Client: What surface does this nanobody cover on its target, a pyridoxamine 5'-phosphate oxidase family protein from Burkholderiales?

Consultant: A patch of strands and loops beside a helix. Every structure and binding effect here is computed, and none is measured.

Client: The target sequence is: MSQPHEPMALPPPALNALQRCCPVLVLSVDADGYARSTYSWAVAVGKDVLRFGVDGGGATDANLTREGRVSIQLIGEGGMNLLLRGPVCRLPSNPLALGEIDMRAWQMRLAGQQDQAWLGVRTSALRYHATESAAETALRELEARIGLELLVPGCLLA

The starting nanobody is: DVQLVESGGGLVQAGGSLRVSCAASGRTFRIRAMGWFRQAPGKEREFVAAIKWKGDKTYYADSVKGRFTISRDSAKNTVYLQMNSLKPEDTAVYYCAAGGLFWWLPASIAPLYNYWGQGTQVTVSS

Predicted starting complex, target first:
């Protein structure tokens, strides 16, 4: 266990990846006990605080509301594979004209992490890429907008 | 793998109405939204209206709000655009588009749609 007076901190490569909008898997437990995995995006707002979005009113939103905790899987280029977890709170929701995106913002304080990368392997980043260049550009711009909105809690996604 | 076929375009006088439809066929199981874009000569393609499967939520460009209504028939994989109070400025080729897996993607961003029809001409005479 880490020292009780020292806050848990993200490893520098993870913190660097999370300074921009970063794809993650949001992991929760359904009411019937099955694991749920949902693709989304996260940003770091401090060395031990992440914000991420979920589908507003969806199953993950309900699971986080019920359980008050989340796990997040971060898979990045170059051997990054981290399981992050901690208590979570919902941020105030305010619909934004982000092209009708229906996301609810949540915040997790890092309470545990596990490096799951194997030695001697490389990882590909967990990220969608469009096959058409205009679609790829639009997707990258959308991700940048989501990241900015997650950093400004008063302009939250629904 | 997905084919979109528009129908119902034509010539109509200003103030009139027209209904266009778009039928989707093929591997439609990943479609989560369909919509309409239009392109007038010399102009960029612009968003008109869309419907998302989640909640049957509808979205409209400001220029058509209150005049156009989008709806769908899920049994037929078909969307409709009812265009009322038509103006000469509505003259364009109307393209049907269908988009994929992510409910949360913006309905108005043309490059995010995966499939496109060939278009149907709508001409509004003054």
């Amino acid at each position: 266990m880490s020292q009780p007076h020292e806050p848990m901190a993200l490893p520098p490569p993870a913190l660097n990846a999370l300074q921009r909008c970063c794809p993650v898997l949001v992991l929760s437990v359904d009411a019937d006990g099955y694991a749920r995995s949902t693709y989304s995006w996260a940003v770091a707002v401090g060395k031990d605080v992440l914000r991420f979005g979920v589908d507003g009113g969806g199953a993950t939103d309900a699971n986080l509301t019920r359980e008050g905790r989340v796990s997040i899987q971060l898979i990045g280029e170059g051997g990054m594979n981290l399981l992050l977890r901690g208590p979570v709170c919902r941020l105030p929701s305010n619909p934004l004209a982000l092209g009708e995106i229906d996301m609810r913002a949540w915040q997790m304080r890092l309470a545990g992490q596990q490096d799951q990368a194997w030695l001697g392997v490389r990882t590909s980043a967990l990220r969608y890429h469009a096959t058409e260049s205009a679609a790829e550009t639009a997707l990258r711009e959308l991700e940048a907008r989501i990241g900015l909105e997650l950093l400004v809690p008063g302009c939250l996604l629904a | 793998d997905v084919q979109l076929v528009e129908s119902g375009g034509g010539l109509v006088q200003a103030g009139g109405s027209l209904r266009v439809s778009c039928a989707a066929s093929g591997r439609t199981f990943r479609i989560r939204a369909m919509g309409w874009f239009r392109q007038a000569p010399g102009k960029e393609r612009e968003f008109v209206a869309a419907i998302k499967w989640k909640g049957d939520k509808t979205y409209y460009a400001d220029s058509v709000k209150g005049r156009f209504t989008i709806s769908r028939d899920s049994a037929k994989n078909t969307v409709y655009l009812q265009m009322n109070s038509l103006k000469p400025e509505d003259t364009a080729v109307y393209y049907c588009a269908a988009g994929g897996l992510f409910w949360w993607l913006p309905a108005s961003i043309a490059p995010l749609y995966n499939y496109w029809g060939q278009g149907t001409q709508v001409t509004v005479s003054s």

Numbering runs sequentially along each chain, not by an antibody scheme. The first round puts arginine in place of the binder's Tyr59 in CDR2 and tyrosine in place of its Pro111 in CDR3. What do the originals touch?

Consultant: Tyr59 rests on target Glu100, and Pro111 on target Ala134 and Ala135. The variant is predicted to bind much more weakly than its parent, the best design so far. Its pose is uncertain, so neither mutation can be singled out.

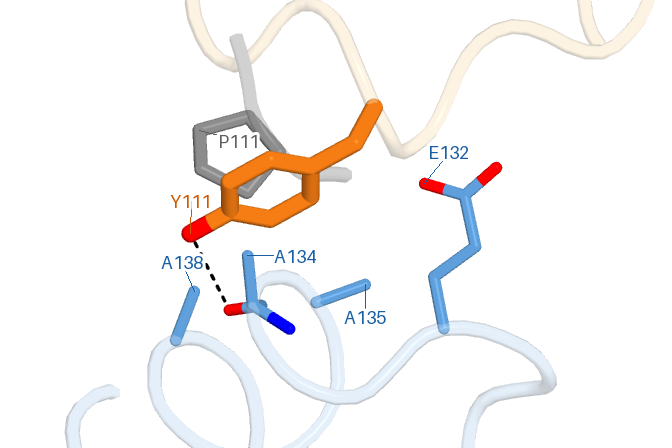
Tyrosine in place of Pro111 near target Ala134 and Ala135, with the old side chain gray, the new orange and target residues blue. Dashes in these pictures mark polar contacts in a single prediction; some don't hold up in repeat predictions, and the text doesn't count them.

Client: What about valine in place of Pro111, with threonine in place of Ser108, which grazes target Glu100?

Consultant: Predicted binding is weaker, again without a reliable pose. Proline's ring may suit the small helix alanines, but that is conjecture.

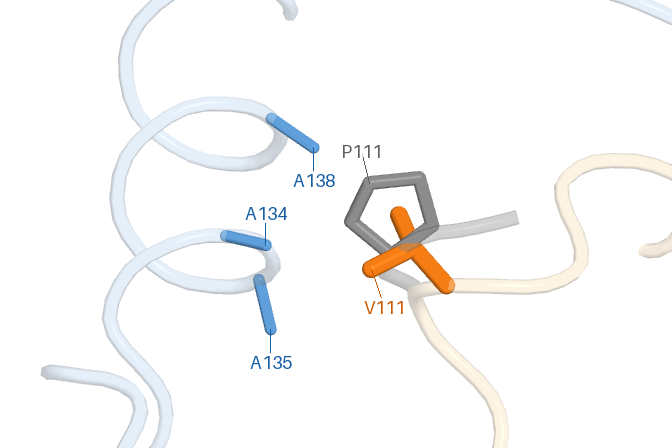
Valine in place of Pro111, near target Ala134 and Ala135.

Client: And alanine in place of Arg32 in CDR1, with serine in place of Ala107 in CDR3?

Consultant: Arg32 has no lasting contact, while Ala107's backbone hydrogen-bonds to target Glu100. This pair is predicted to bind much more weakly. The model cannot place it with confidence, leaving the cause open.

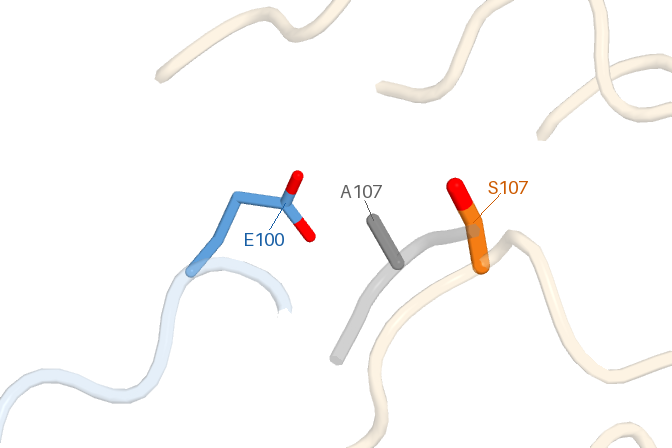
Serine in place of Ala107, overlaid on the earlier pose near target Glu100.

Client: Next comes arginine in place of Gly55 in CDR2, and proline in place of Phe102 in CDR3.

Consultant: Gly55 makes no consistent contact, and Phe102 lies against target Tyr128. The design is predicted to bind more tightly and becomes the parent. Arg55 forms a salt bridge with target Asp55 and a hydrogen bond to target Gly56's backbone. Pro102 has no stable partner, but the pose shifts: binder Trp103 gains target Thr38 and Met103, and binder Trp104 picks up Tyr128. The charge pairing, the shift or both may help.

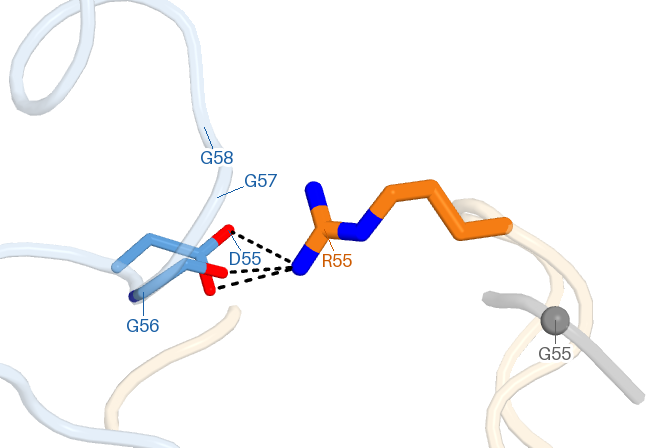
Arginine in place of Gly55, near target Asp55 and Gly56.

Client: How about threonine in place of Ala107, now only brushing target Glu100, and phenylalanine in place of Leu112, which meets target Ala135 and Leu139?

Consultant: Tighter binding is predicted, and both mutations carry forward. Thr107 hydrogen-bonds to Glu100, though binder Ser108 stops packing there. Phe112 adds target Ala138, plausibly covering more of the nonpolar helix face. Either could be responsible.

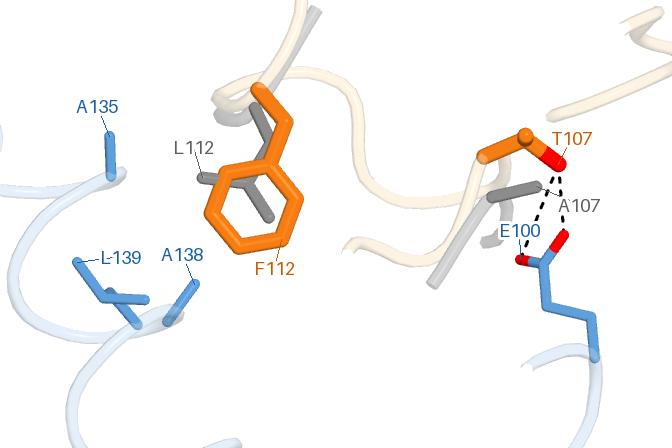
Phenylalanine in place of Leu112 and threonine in place of Ala107, with target Glu100, Ala135, Ala138 and Leu139.

Client: Suppose we take asparagine in place of that Thr107, and tyrosine in place of Leu105, which skims target Leu139 and Leu142.

Consultant: That is predicted to bind more weakly. Tyr105 finds no regular partner, and Asn107 packs against target Glu100 but hydrogen-bonds through backbone. Losing threonine's side-chain bond may outweigh the contacts that binder Trp103 and Trp104 gain.

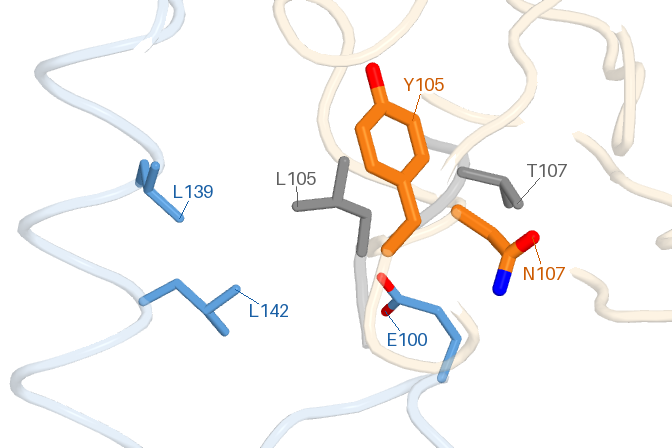
Asparagine in place of Thr107 and tyrosine in place of Leu105, with target Glu100, Leu139 and Leu142.

Client: And asparagine in place of Ser108, with tyrosine in place of Phe112?

Consultant: In this parent Ser108 hydrogen-bonds to target Glu100, while Phe112 covers three helix residues. The prediction is weaker binding. Asn108 merely leans on Glu100, and Tyr112 trades packing on target Leu139 for a bond to its backbone. Either trade could be costly.

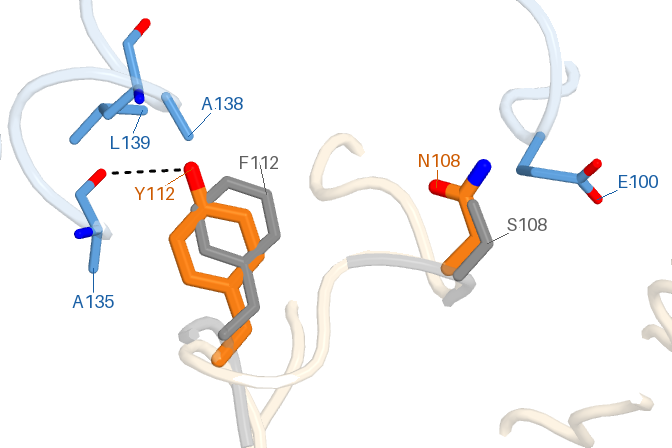
Tyrosine in place of Phe112 and asparagine in place of Ser108, with target Glu100, Ala135, Ala138 and Leu139.

Client: What of arginine in place of Trp104, which contacts target Tyr39, Trp41 and Tyr128, plus serine in place of Pro111 on the helix alanines?

Consultant: It is predicted to bind about as tightly, and the parent stays. Arg104 keeps Tyr39 and Trp41 and bonds to Tyr39's backbone. That may offset Ser111 retaining only target Ala135 and binder Trp103 losing its bond to target Thr38.

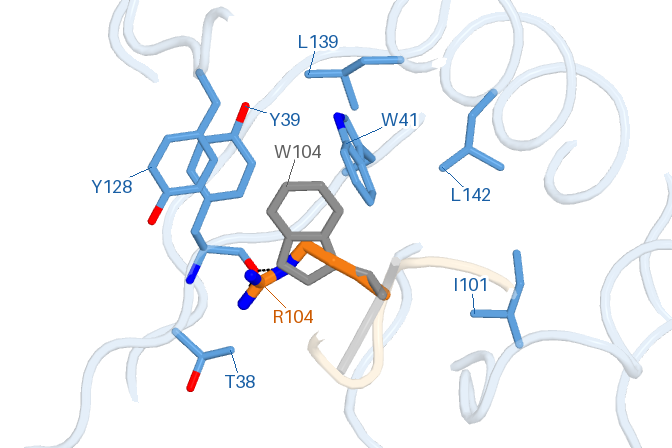
Arginine in place of Trp104, near target Tyr39, Trp41 and Tyr128.

Client: Now methionine in place of Trp103, and tyrosine in place of Thr107.

Consultant: Trp103 bonds to target Thr38 and nestles against target Ser40, Val54, Asp55, Ile101 and Met103; Thr107 bonds to target Glu100. Much weaker binding is predicted. The methionine keeps only Asp55, Tyr107 packs without a hydrogen bond, and binder Tyr59 loses Glu100. A flexible chain probably cannot replace the broad indole ring.

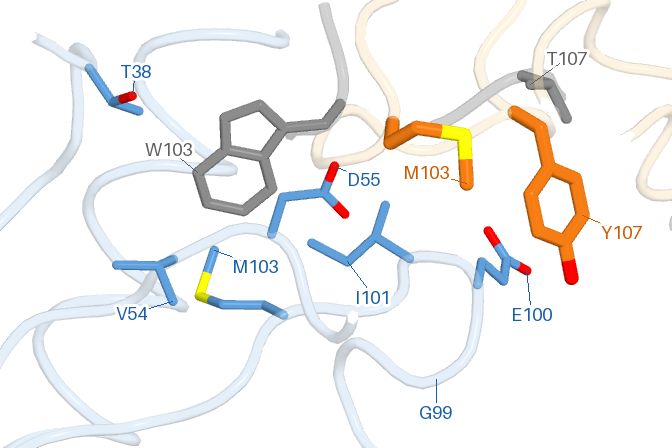
Methionine in place of Trp103 and tyrosine in place of Thr107, with target Thr38, Asp55, Glu100 and Met103.

Client: From the same two sets of contacts seen earlier, what happens with histidine in place of Trp103 and isoleucine in place of Phe112?

Consultant: The variant is expected to bind far more weakly. His103 holds only target Asp55, and Ile112 only target Ala135. Binder Arg55 switches to target Asp102, and binder Trp104 loses both target tyrosines. Both replacements seem too small.

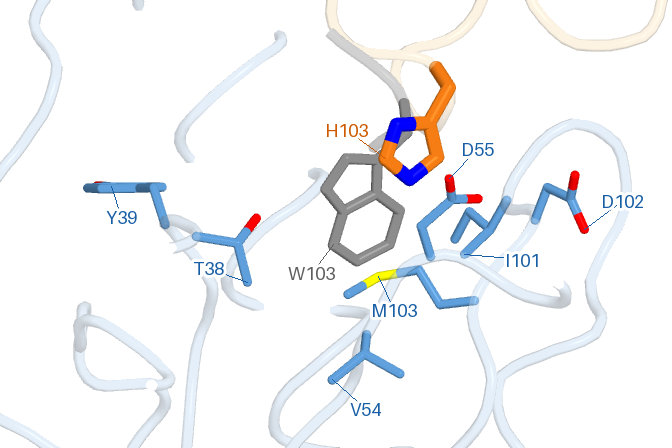
Histidine in place of Trp103, near target Thr38, Asp55 and Met103.

Client: Then tyrosine in place of Trp103 on the strands, and tryptophan in place of Phe112 on the helix?

Consultant: Predicted binding again falls sharply. Tyr103 keeps target Val54, Asp55 and Met103 but lacks the Thr38 bond. Trp112 still contacts the helix, and other contacts rearrange. The loss at 103 is a plausible cause, though not isolated.

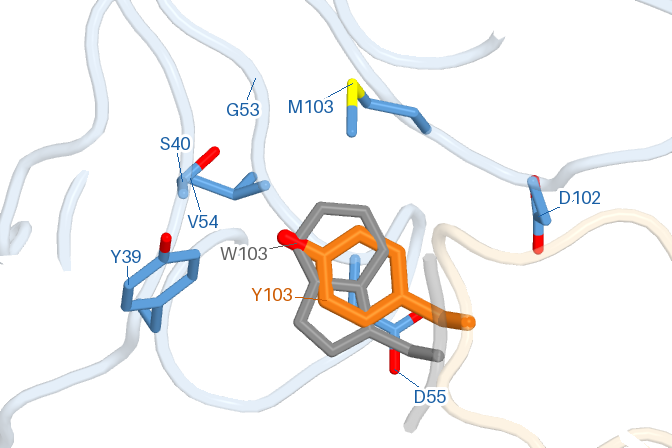
Tyrosine in place of Trp103, near target Val54, Asp55 and Met103.

Client: What about phenylalanine in place of Lys54, which salt-bridges target Asp55, and leucine in place of Phe112?

Consultant: With that helix-covering ring and the lysine replaced, it is predicted to bind much more weakly. Phe54 hardly reaches the target, and Leu112 touches only target Ala135. Lost charge pairing and lost packing probably both count.

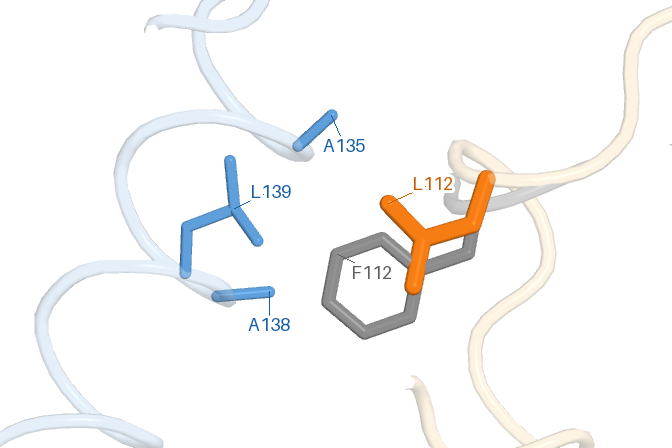
Leucine in place of Phe112, near target Ala135, Ala138 and Leu139.

Client: And at those same sites, arginine in place of Lys54 and tyrosine in place of Phe112?

Consultant: Weaker binding is the prediction. Arg54 preserves the salt bridge. Tyr112 bonds to the helix backbone but packs only on target Ala135, and binder Pro106 and Pro111 each lose a helix contact. This suggests a hydroxyl unsettles a nonpolar fit.

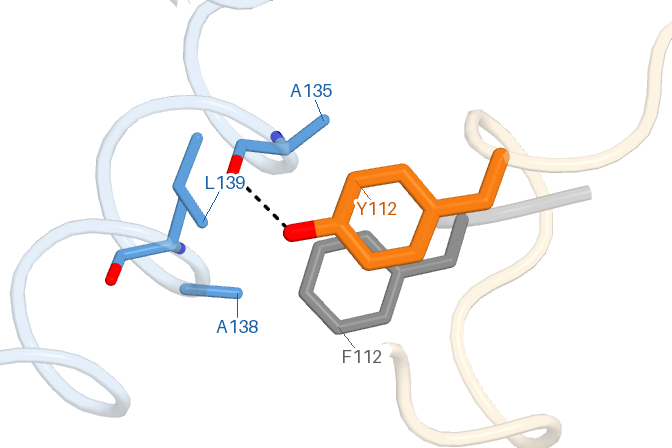
Tyrosine in place of Phe112, near target Ala135, Ala138 and Leu139.

Client: Take lysine in place of Arg55, which holds target Asp55 and Gly56, and glutamate in place of Pro111 on the alanines.

Consultant: This is predicted to bind more weakly. Lys55 loses both bonds, so charge alone seems insufficient. Glu111 keeps its contacts, but brings a charge to a nonpolar spot.

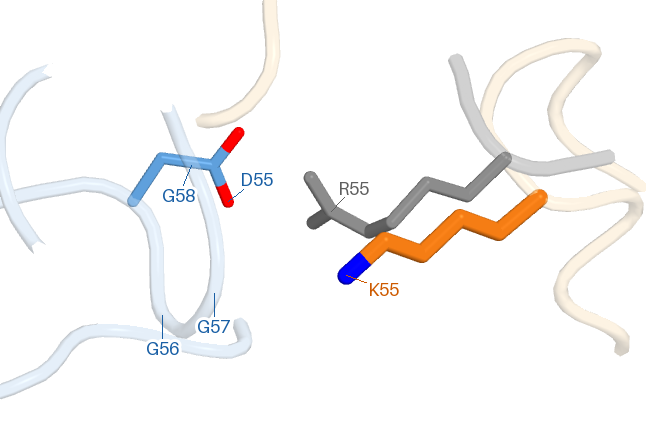
Lysine in place of Arg55, near target Asp55 and Gly56.

Client: How does histidine in place of Lys54 fare, with lysine in place of Thr107?

Consultant: The originals bond to target Asp55 and Glu100, respectively. Computed binding weakens. His54 makes no lasting contact, and Lys107 scarcely meets Glu100 despite its opposite charge. New salt bridges from binder Lys52 and Arg55 apparently fail to compensate.

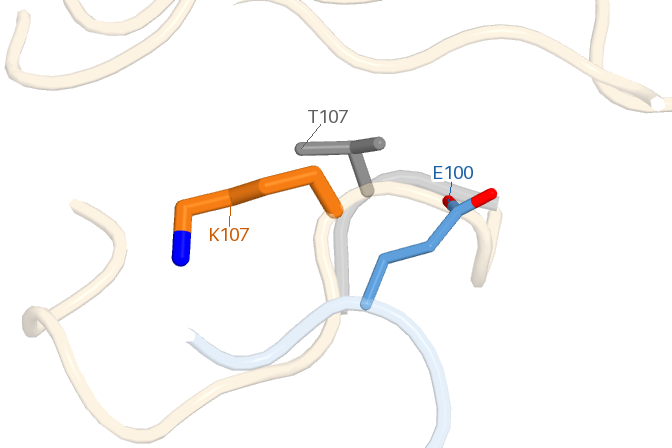
Lysine in place of Thr107, near target Glu100.

Client: And phenylalanine in place of Tyr59, beside target Glu100, with lysine in place of Trp103 on the strands?

Consultant: The pair is predicted to bind more weakly. Phe59 retains Glu100, but Lys103 touches only target Asp55, and binder Trp104 loses target Tyr39 and Tyr128. The missing indole is the likelier cause.

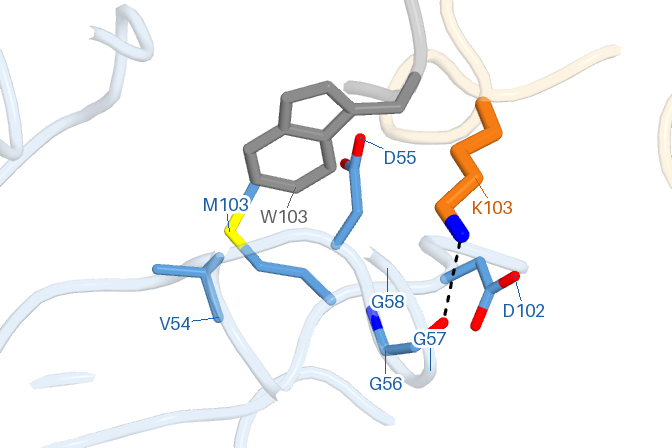
Lysine in place of Trp103, near target Val54, Asp55 and Met103.

Client: What about arginine in place of Lys57, now barely reaching target Asp102, and phenylalanine in place of Trp104, among the target's aromatic rings?

Consultant: It is predicted to bind more tightly, and both mutations stay. Arg57 salt-bridges Asp102 and bonds to target Gly56's backbone, while Phe104 retains target Tyr39, Trp41 and Tyr128. Arginine's added bonds may explain the gain, though the mutations are not tested apart.

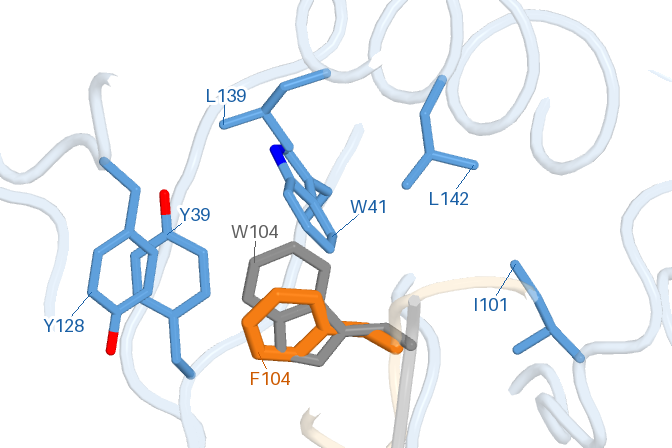
Phenylalanine in place of Trp104, near target Tyr39, Trp41 and Tyr128.

Client: Which design is best overall?

Consultant: That one, with Arg55, Arg57, Pro102, Phe104, Thr107 and Phe112. It has a confidently modelled interface and is predicted to bind far more tightly than the start.

Its sequence is: DVQLVESGGGLVQAGGSLRVSCAASGRTFRIRAMGWFRQAPGKEREFVAAIKWKRDRTYYADSVKGRFTISRDSAKNTVYLQMNSLKPEDTAVYYCAAGGLPWFLPTSIAPFYNYWGQGTQVTVSS

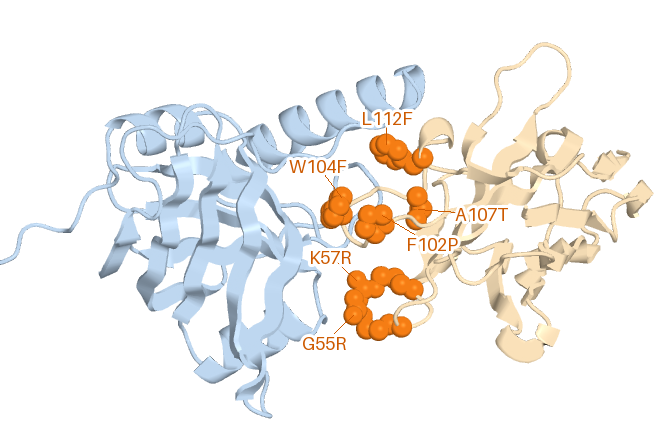
The final complex, with the target pale blue, the binder pale orange and side chains that differ from the start as orange spheres.

Client: So what does this target want from a binder?

Consultant: The predictions, all from paired mutations, favor positive CDR2 side chains facing target Asp55 and Asp102: lysine at 54 and arginine at 55 and 57. In CDR3 they favor tryptophan at 103 against the strands, phenylalanine at 104 among the target's aromatics, and Pro106, Pro111 and Phe112 along the nonpolar helix. Near target Glu100 they favor Tyr59 and small hydroxyl residues at 107 and 108, although only Ser108 bonds to it in the final model. They argue against replacing Trp103, removing the charge at 54, enlarging 107 or 108, and putting a smaller or more polar side chain at 112.